A binder for this site on a DUF35 domain-containing protein from Pseudomonadota faced a mixed chemical problem. The surface was mostly loops, where nonpolar side chains lay among serines, acids and exposed backbone. Covering nonpolar groups is generally favorable, but burying polar ones costs energy unless their hydrogen bonds to water are replaced.

Target sequence: MTNTYDKPLPTIDEYSKGYWALARQHQLSVQVCRHCGHRHFPASPVCPSCLSDVQTWEPVSGRGTLVSWATFHRAYWNAFRDDLPYHVCLIQLDDGPIVVGNFGNGIPDNVKMGMPMKVQFEDVTPDVSLARFVPA

Starting antibody Fv: VH: EVQLVQSGAEVKKPGESLKISCKGSGYTSEYYYIGWVRQMPGKGLEWMGIILINRGVARYSPSFQGQVTISADKSITTAYLQWSSLKASDTAMYYCARIDFFMGTFRVDLWGQGTLVTVSS VL: DIVMTQTPLSSPVTLGQPASISCRSSQSLRLEYGINLLSWLQQRPGQPPRLLIYEASNRASGVPDRFSGSGAGTDFTLKISRVEAEDVGVYYCMQTQKLPWTFGGGTKVEIK

Predicted structure:
């Protein structure tokens, strides 16, 4: 049976699998260095602050504020043509880092810097749920 | 203005030690990463490792772990690549590169001019 | 390790004609938010590498608009719309999603 979701799926690997397990439960998480406490997203094999490889995934509220955004108007290959224009947003999470994401319902009509945002998950396969950001 | 300036070309004999340098200039962030890349004659690029200058903490690609030492002197914003005992197979061009960490991602955005190391009898 | 496979190995091109270079990764380079951690580098003869494209499709500062990147996931393309003499060199794709960071084997662009 062919997969009807025709966009590339994210890679689930040893250092990101904790994130994806929480995402399947519709919980956003960030990676936390056990050596220095630095919090970051997305997954990295090492802490960007101290390069330690001892890191864990910690659930977060999924709430934050909008820092900035950008819109892409070009299709770079066929799988994304139906998502144009697509939007990248920077979200300052209440619980820690600034993260990069996508708007769940396109750019809000009243979009502005500092507006409250929350995560909403899109279930695209039984194993993959994607985090999206929408007005809170 | 940010620039990476590497030490000059080296001609060495097998068994000799060597330390080459990569100095950053211009404004730098609190988190300043330098990576090292090998290019053997006529070959492609190989990632060797990365160092966070301000902390002196290095990580190596597995094939280079134990083969070289990457170190830094943060007071002069300089990274080093060093061999305790060179082999003829270490003959290559060595590049340093700045790595920017922004919004959870690493990007290699600036390259040094290269240091040619020749190891022969 | 993520294996990066470039095709073709050599791309002889008539001056003023397009060139297209393919890069395939052994694992998806797509982050869950639509970002692909794929860069394209240019290495002119006798020179260090130079960043052309980052995050699959963004031109680095000072890169002419005849260079464009596209693709997502595991399949990426660098296009040069009209090859100029200064474009001769070797082009590498590079992933920064997972350590160790890895390069494609390179594609030599030359004027025939």
């Amino acid at each position: 049976m062919t997969n009807t979701y025709d966009k590339p799926l994210p890679t689930i690997d040893e250092y990101s699998k904790g994130y994806w397990a929480l995402a399947r439960q519709h919980q956003l998480s960030v990676q936390v260095c056990r050596h220095c406490g630095h919090r970051h997203f997305p997954a990295s094999p090492v802490c960007p602050s101290c390069l330690s490889d001892v890191q864990t995934w910690e659930p977060v509220s999924g709430r934050g504020t909008l820092v900035s955004w950008a819109t892409f108007h070009r299709a770079y290959w066929n799988a994304f043509r139906d998502d144009l224009p697509y939007h990248v947003c920077l979200i300052q999470l209440d619980d820690g880092p600034i993260v990069v994401g996508n708007f769940g319902n396109g750019i809000p009509d009243n979009v502005k810097m500092g507006m409250p945002m929350k995560v909403q998950f899109e279930d695209v396969t039984p194993d993959v749920s994607l985090a999206r950001f929408v007005p809170a | 203005e940010v620039q990476l300036v590497q030490s000059g070309a080296e001609v060495k004999k097998p068994g000799e030690s060597l330390k080459i340098s990569c100095k950053g200039s211009g404004y730098t962030s609190e988190y300043y990463y330098i990576g090292w890349v090998r290019q053997m004659p006529g070959k492609g690029l190989e990632w060797m490792g990365i160092i966070l200058i301000n902390r002196g903490v290095a990580r190596y690609s597995p094939s280079f772990q134990g083969q070289v030492t990457i170190s830094a002197d943060k007071s002069i914003t300089t990274a080093y690549l060093q061999w305790s005992s060179l082999k003829a197979s270490d003959t290559a061009m060595y590049y340093c590169a700045r790595i920017d960490f922004f919004m959870g991602t690493f990007r290699v955005d600036l390259w040094g001019q290269g240091t040619l190391v020749t190891v022969s009898s | 390790d993520i294996v990066m496979t470039q095709t073709p190995l050599s791309s002889p091109v008539t001056l003023g004609q397009p060139a297209s270079i393919s890069c395939r990764s052994s694992q998806s380079l797509r982050l869950e938010y639509g970002i692909n951690l794929l860069s394209w580098l240019q290495q002119r003869p006798g020179q260090p590498p130079r960043l052309l494209i980052y995050e699959a499709s963004n031109r680095a500062s000072g890169v002419p608009d005849r260079f464009s990147g596209s693709g997502a996931g595991t399949d990426f393309t660098l296009k040069i719309s009209r090859v100029e003499a200064e474009d001769v060199g070797v082009y590498y794709c590079m992933q920064t999603q997972k350590l160790p960071w890895t390069f494609g084997g390179g594609t030599k662009v030359e004027i025939k």

All structures and binding effects described here were computed by a predictive model, and none was measured at the bench. Numbering runs sequentially along each chain. Antibody residues are marked VH or VL, and unmarked residues belong to the target.

## VH G104L

VH Gly104, in CDR-H3, only grazed Phe41 and Pro42. With leucine there, predicted affinity was lower, and the starting design remained the reference, the best design so far. The mutant could not be placed reliably on the target, perhaps because there was little room for a side chain.

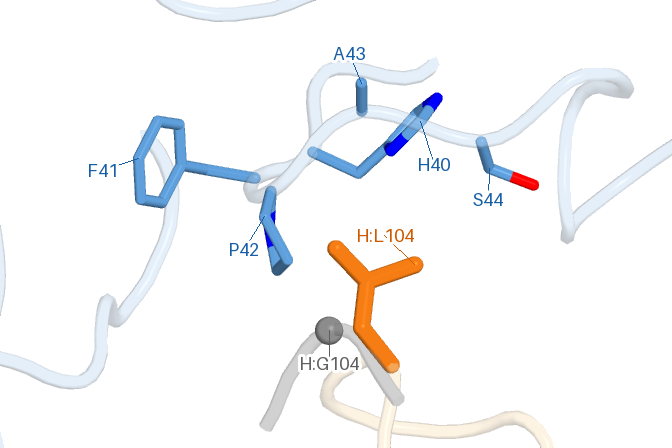
VH G104L is overlaid on the reference pose beside His40 through Ser44, with the old residue gray, the new one orange and target residues blue. The close-ups each come from a single predicted structure, whose polar contacts are dashed; the text follows the consensus of the predictions, so the two can differ.

## VH I51T + VH F101Y

VH Ile51 in CDR-H2 brushed Leu51, while VH Phe101 in CDR-H3 rested against Pro48. This mutant ranked higher and became the reference. Both new residues kept the old contacts, which left the gain unexplained. Their hydroxyls may have suited partly exposed positions, but neither mutation could be credited alone.

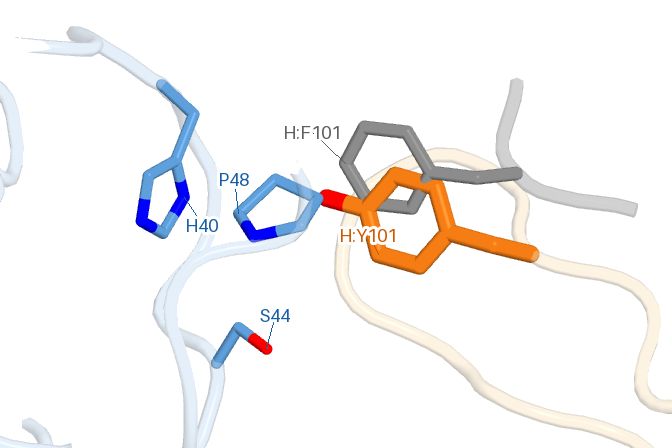
VH F101Y is shown with His40, Ser44 and Pro48.

## VH Y33A + VH F106H

VH Tyr33 in CDR-H1 hydrogen-bonded to the Pro48 backbone and leaned on Leu51; VH Phe106 in CDR-H3 skimmed Ser44 and Val46. The modelled interaction became far weaker, and the pair was dropped. No dependable pose emerged. Alanine offers neither ring nor hydroxyl, a plausible cause, although the more polar histidine may have contributed.

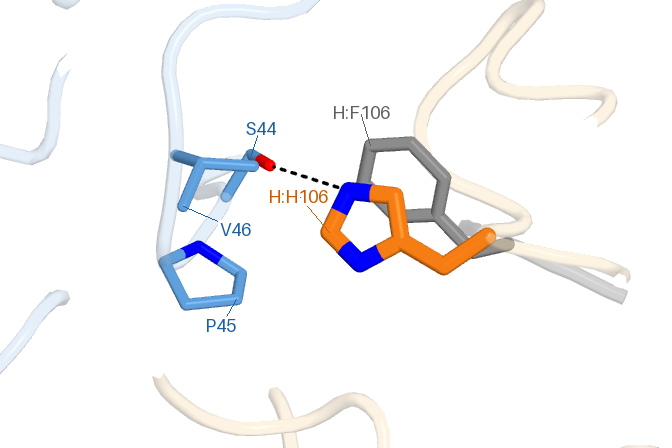
VH F106H appears beside Ser44, Pro45 and Val46.

## VH Y33E + VL R30K

VH Tyr33 held Pro48 and Leu51, while VL Arg30 in CDR-L1 lay against Pro8 and hydrogen-bonded through its own backbone to Thr11. The mutant ranked far below the reference, and its placement was uncertain. Glutamate probably made a poor substitute, since it normally cannot donate a hydrogen bond to a backbone carbonyl, but the lysine's share was unknown.

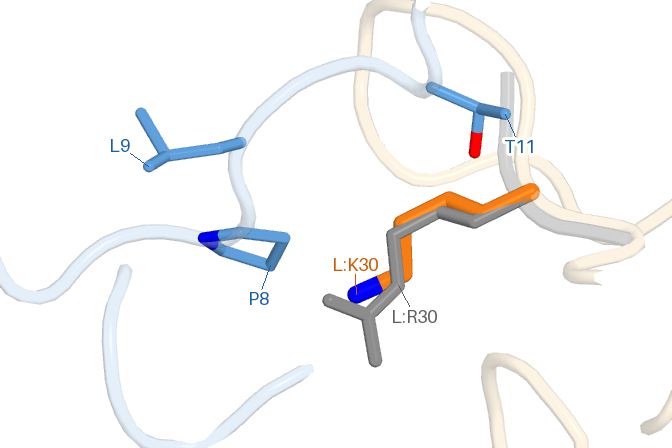
VL R30K is overlaid on the reference pose near Pro8, Leu9 and Thr11.

## VH R59G + VH G104T

VH Arg59 in CDR-H2 contacted Val46 and formed a salt bridge with Asp53; VH Gly104 lightly touched Pro42, Ala43 and Ser44. The pair was predicted to diminish binding greatly and was discarded. Without a trustworthy pose, lost arginine contacts and crowding by threonine both remained possible causes.

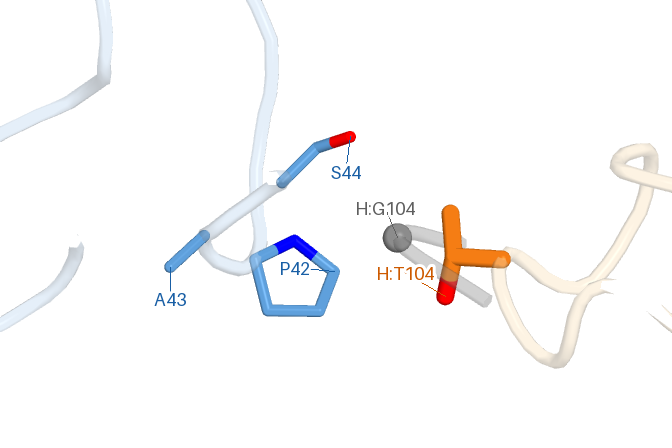
VH G104T is overlaid on the reference pose near Pro42, Ala43 and Ser44.

## VL Y33Q

VL Tyr33 in CDR-L1 made only glancing contact with Val100. Predicted affinity was essentially unchanged, so the reference kept tyrosine. Glutamine found no steady partner. VL Glu32 gained a hydrogen bond to Trp20, while packing against Pro8, Pro45 and Val46 was lost elsewhere, and these changes may have cancelled.

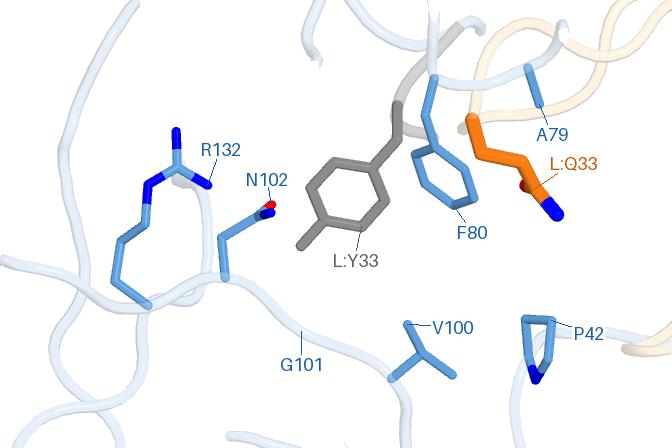
VL Y33Q is shown with target residues including Pro42, Val100 and Gly101.

## VH Y101F + VH G104L

VH Tyr101 sat against Pro48, and VH Gly104 skirted Pro42 through Ser44. Predicted affinity was far lower, leaving the reference in place. No convincing pose was found. Leucine had already been unfavorable alone, making it the likelier cause, though removing the tyrosine hydroxyl may have added to the loss.

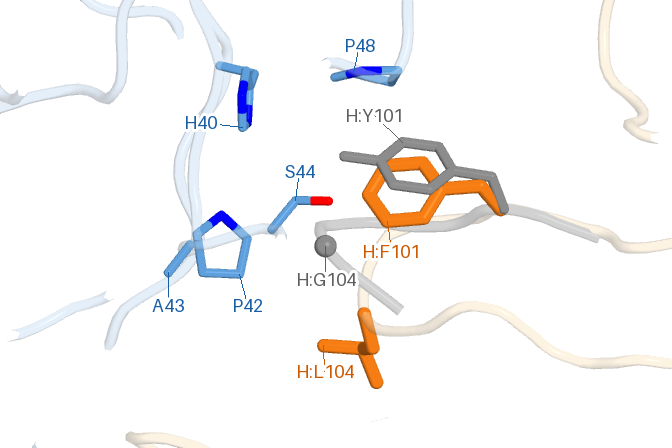
VH Y101F + VH G104L is overlaid on the reference pose near His40, Pro42 through Ser44, and Pro48.

## VH L52N + VL L31F

VH Leu52 in CDR-H2 contacted Ser49 and Leu51, whereas VL Leu31 in CDR-L1 scarcely reached Pro10. The modelled interaction grew stronger, and this mutant became the reference.

VH Asn52 hydrogen-bonded to the backbone of Pro48 and Ser49, and VL Phe31 settled against Pro45. Amides suit exposed backbone and aromatic rings suit proline, so either could have helped. The pose also shifted: VH Ile50 replaced VH Val57 against Leu51, VH Arg59 left Val46 and bonded to the Leu51 backbone, and VH Arg55 lost its bond to the Ser49 backbone.

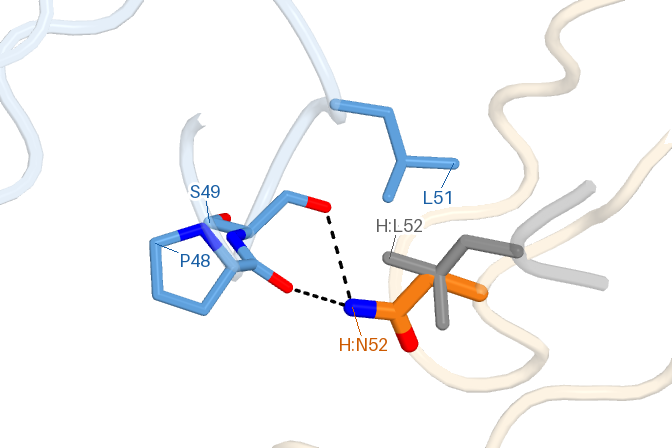
VH L52N appears with Pro48, Ser49 and Leu51.

## VH R59Y + VL Q97F

VH Arg59 now engaged Leu51 while keeping its salt bridge to Asp53, and VL Gln97 in CDR-L3 lay against Tyr15. The mutant ranked far lower and was set aside. Its pose was unresolved; the lost arginine bonds or the bulk of either ring might have been responsible.

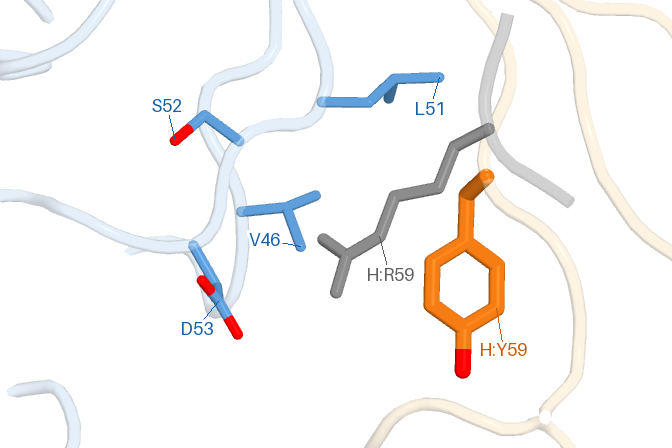
VH R59Y is shown with Val46, Leu51, Ser52 and Asp53.

## VH G104A + VL E32R

VH Gly104 grazed Pro42 through Pro45. VL Glu32 in CDR-L1 hydrogen-bonded to Ser16 but sat near the like charge of Asp13. These mutations were predicted to diminish binding and were not kept.

VL Arg32 nevertheless formed a salt bridge with Asp13 and bonded to the Ala43 backbone, while VH Ala104 met Ser44. Nearby, VH Met103 lost Val100 and VH Phe106 traded Val46 for Pro45. The contacts did not clearly explain the decline, though disturbing CDR-H3 may have outweighed the new charge pair.

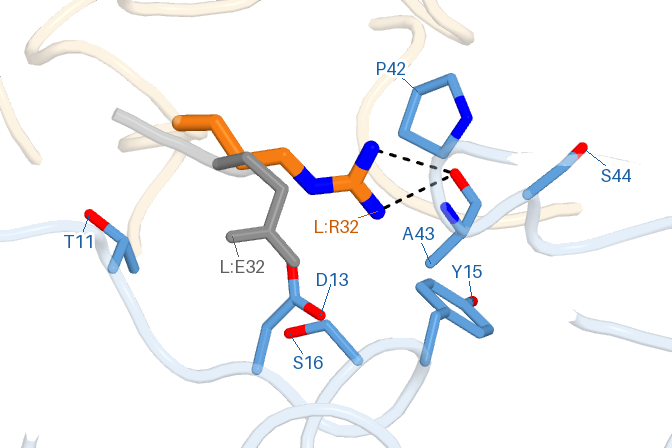
VL E32R appears with target residues including Asp13, Ser16 and Ala43.

## VL Y33Q revisited

In the current reference, VL Tyr33 rested on Pro10. Glutamine was predicted to boost binding and was carried forward. It kept Pro10 and hydrogen-bonded to Thr11 and Asp13, using both side-chain and backbone groups. Its neighbors also engaged further, VL Phe31 with Ser44 and VL Glu32 with Asp13 and the Tyr15 backbone. The earlier pose shift had probably brought polar partners within reach, giving a once neutral mutation something to bond with.

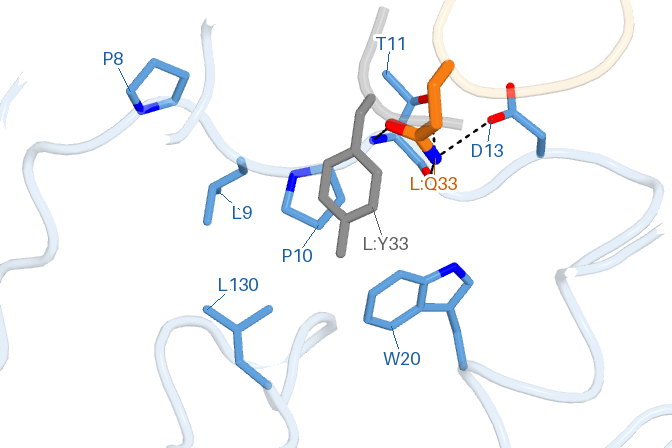
VL Y33Q is shown with target residues including Pro10, Thr11 and Asp13.

## VL E32D

VL Glu32 nestled against Asp13, Tyr15 and Ser16, hydrogen-bonding to the latter two. The mutant ranked about level with the reference, which was retained. The shorter aspartate kept a bond to Ser16 and touched Ala43, but lost the bonds to the target backbone. VL Gln33 also lost a bond to Asp13. Either acid appeared adequate here.

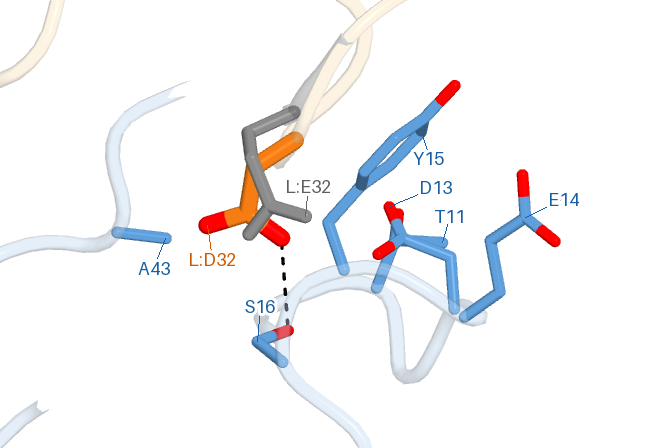
VL E32D appears with Thr11, Asp13 through Ser16, and Ala43.

## VH R59S

By now VH Arg59 simply leaned on Leu51, without its salt bridge. The modelled interaction was about as strong with serine, and the reference stood. Serine also contacted Leu51, suggesting that this pose needed neither the length nor the charge of arginine.

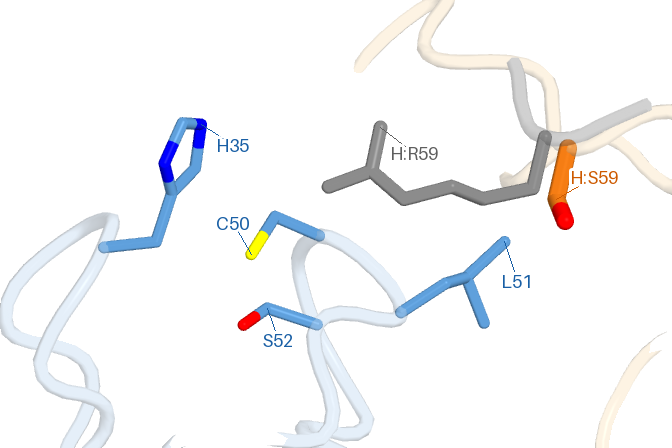
VH R59S is shown with His35, Cys50, Leu51 and Ser52.

## VH M103F

VH Met103 in CDR-H3 lay against Pro42. Predicted affinity hardly moved, so methionine stayed. Phenylalanine reached both Pro42 and Val100, but the extra nonpolar contact apparently added little.

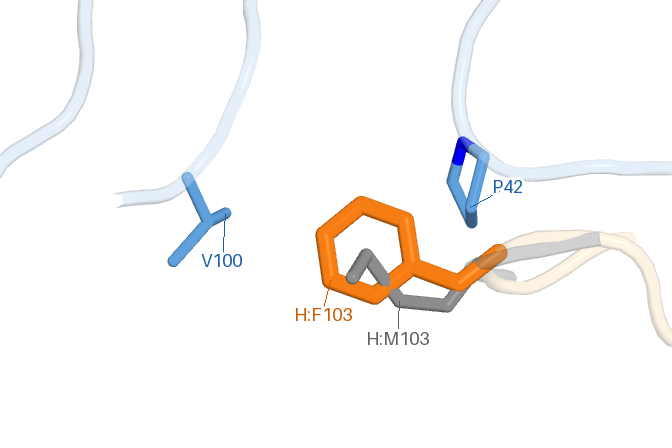
VH M103F appears beside Pro42 and Val100.

## VH R59F + VL E32Q

VH Arg59 touched Leu51, and VL Glu32 bonded to Tyr15 and Ser16 beside Asp13. Predicted affinity was far lower, and neither mutation was kept. VH Phe59 still contacted Leu51. VL Gln32 held Ser16 but lost the backbone bonds, and VL Gln33 lost its bonds to Asp13 and the Thr11 backbone. This frayed network was a plausible cause, although the new ring could not be excluded.

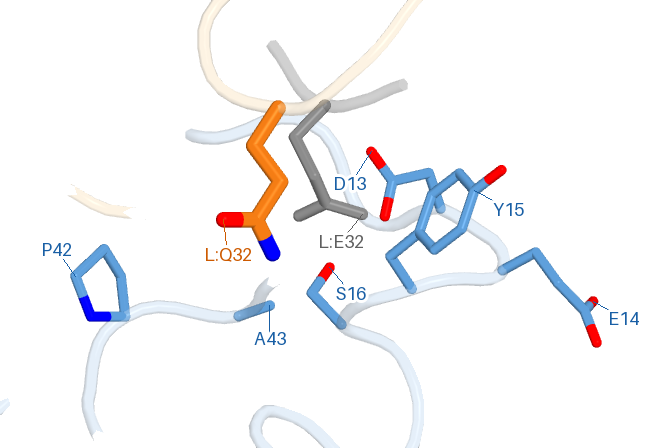
VL E32Q is shown with Asp13 through Ser16, Pro42 and Ala43.

## The resulting design

The overall best design carried VH I51T + VH L52N + VH F101Y + VL L31F + VL Y33Q. It ranked far higher than the start, and its interface was predicted with moderate confidence.

Final sequence: VH: EVQLVQSGAEVKKPGESLKISCKGSGYTSEYYYIGWVRQMPGKGLEWMGITNINRGVARYSPSFQGQVTISADKSITTAYLQWSSLKASDTAMYYCARIDYFMGTFRVDLWGQGTLVTVSS VL: DIVMTQTPLSSPVTLGQPASISCRSSQSLRFEQGINLLSWLQQRPGQPPRLLIYEASNRASGVPDRFSGSGAGTDFTLKISRVEAEDVGVYYCMQTQKLPWTFGGGTKVEIK

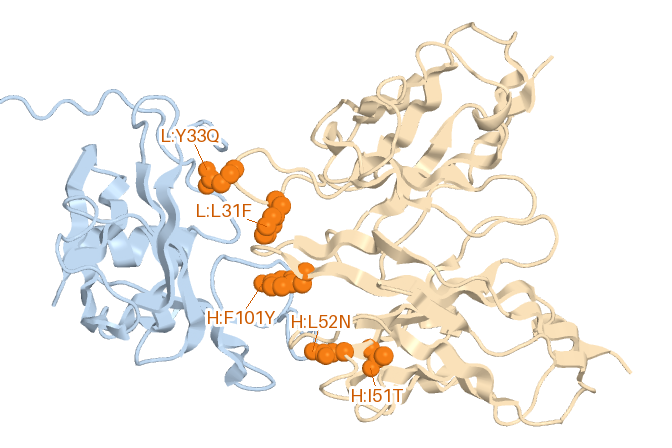
The whole complex shows the target in pale blue and the antibody in pale orange, with side chains that differ from the start as orange spheres.

Around Pro48 through Leu51, the predictions favored aromatic packing combined with hydrogen bonds to backbone, supplied by VH Tyr33, VH Tyr101 and VH Asn52. Beside Pro42 through Pro45, they favored glycine at VH 104, a nonpolar side chain at VH 103 and a ring at VL 31, although that ring was only introduced together with VH Asn52. Along Pro10 through Ser16, they favored an acid at VL 32 and, once the pose allowed it, glutamine at VL 33.

The predictions argued against enlarging VH Gly104. On the less direct evidence of paired mutations, they also discouraged replacing VH Tyr33, putting glycine or a ring at VH 59 despite its tolerance of serine, and removing the acid at VL 32 merely because Asp13 lay nearby.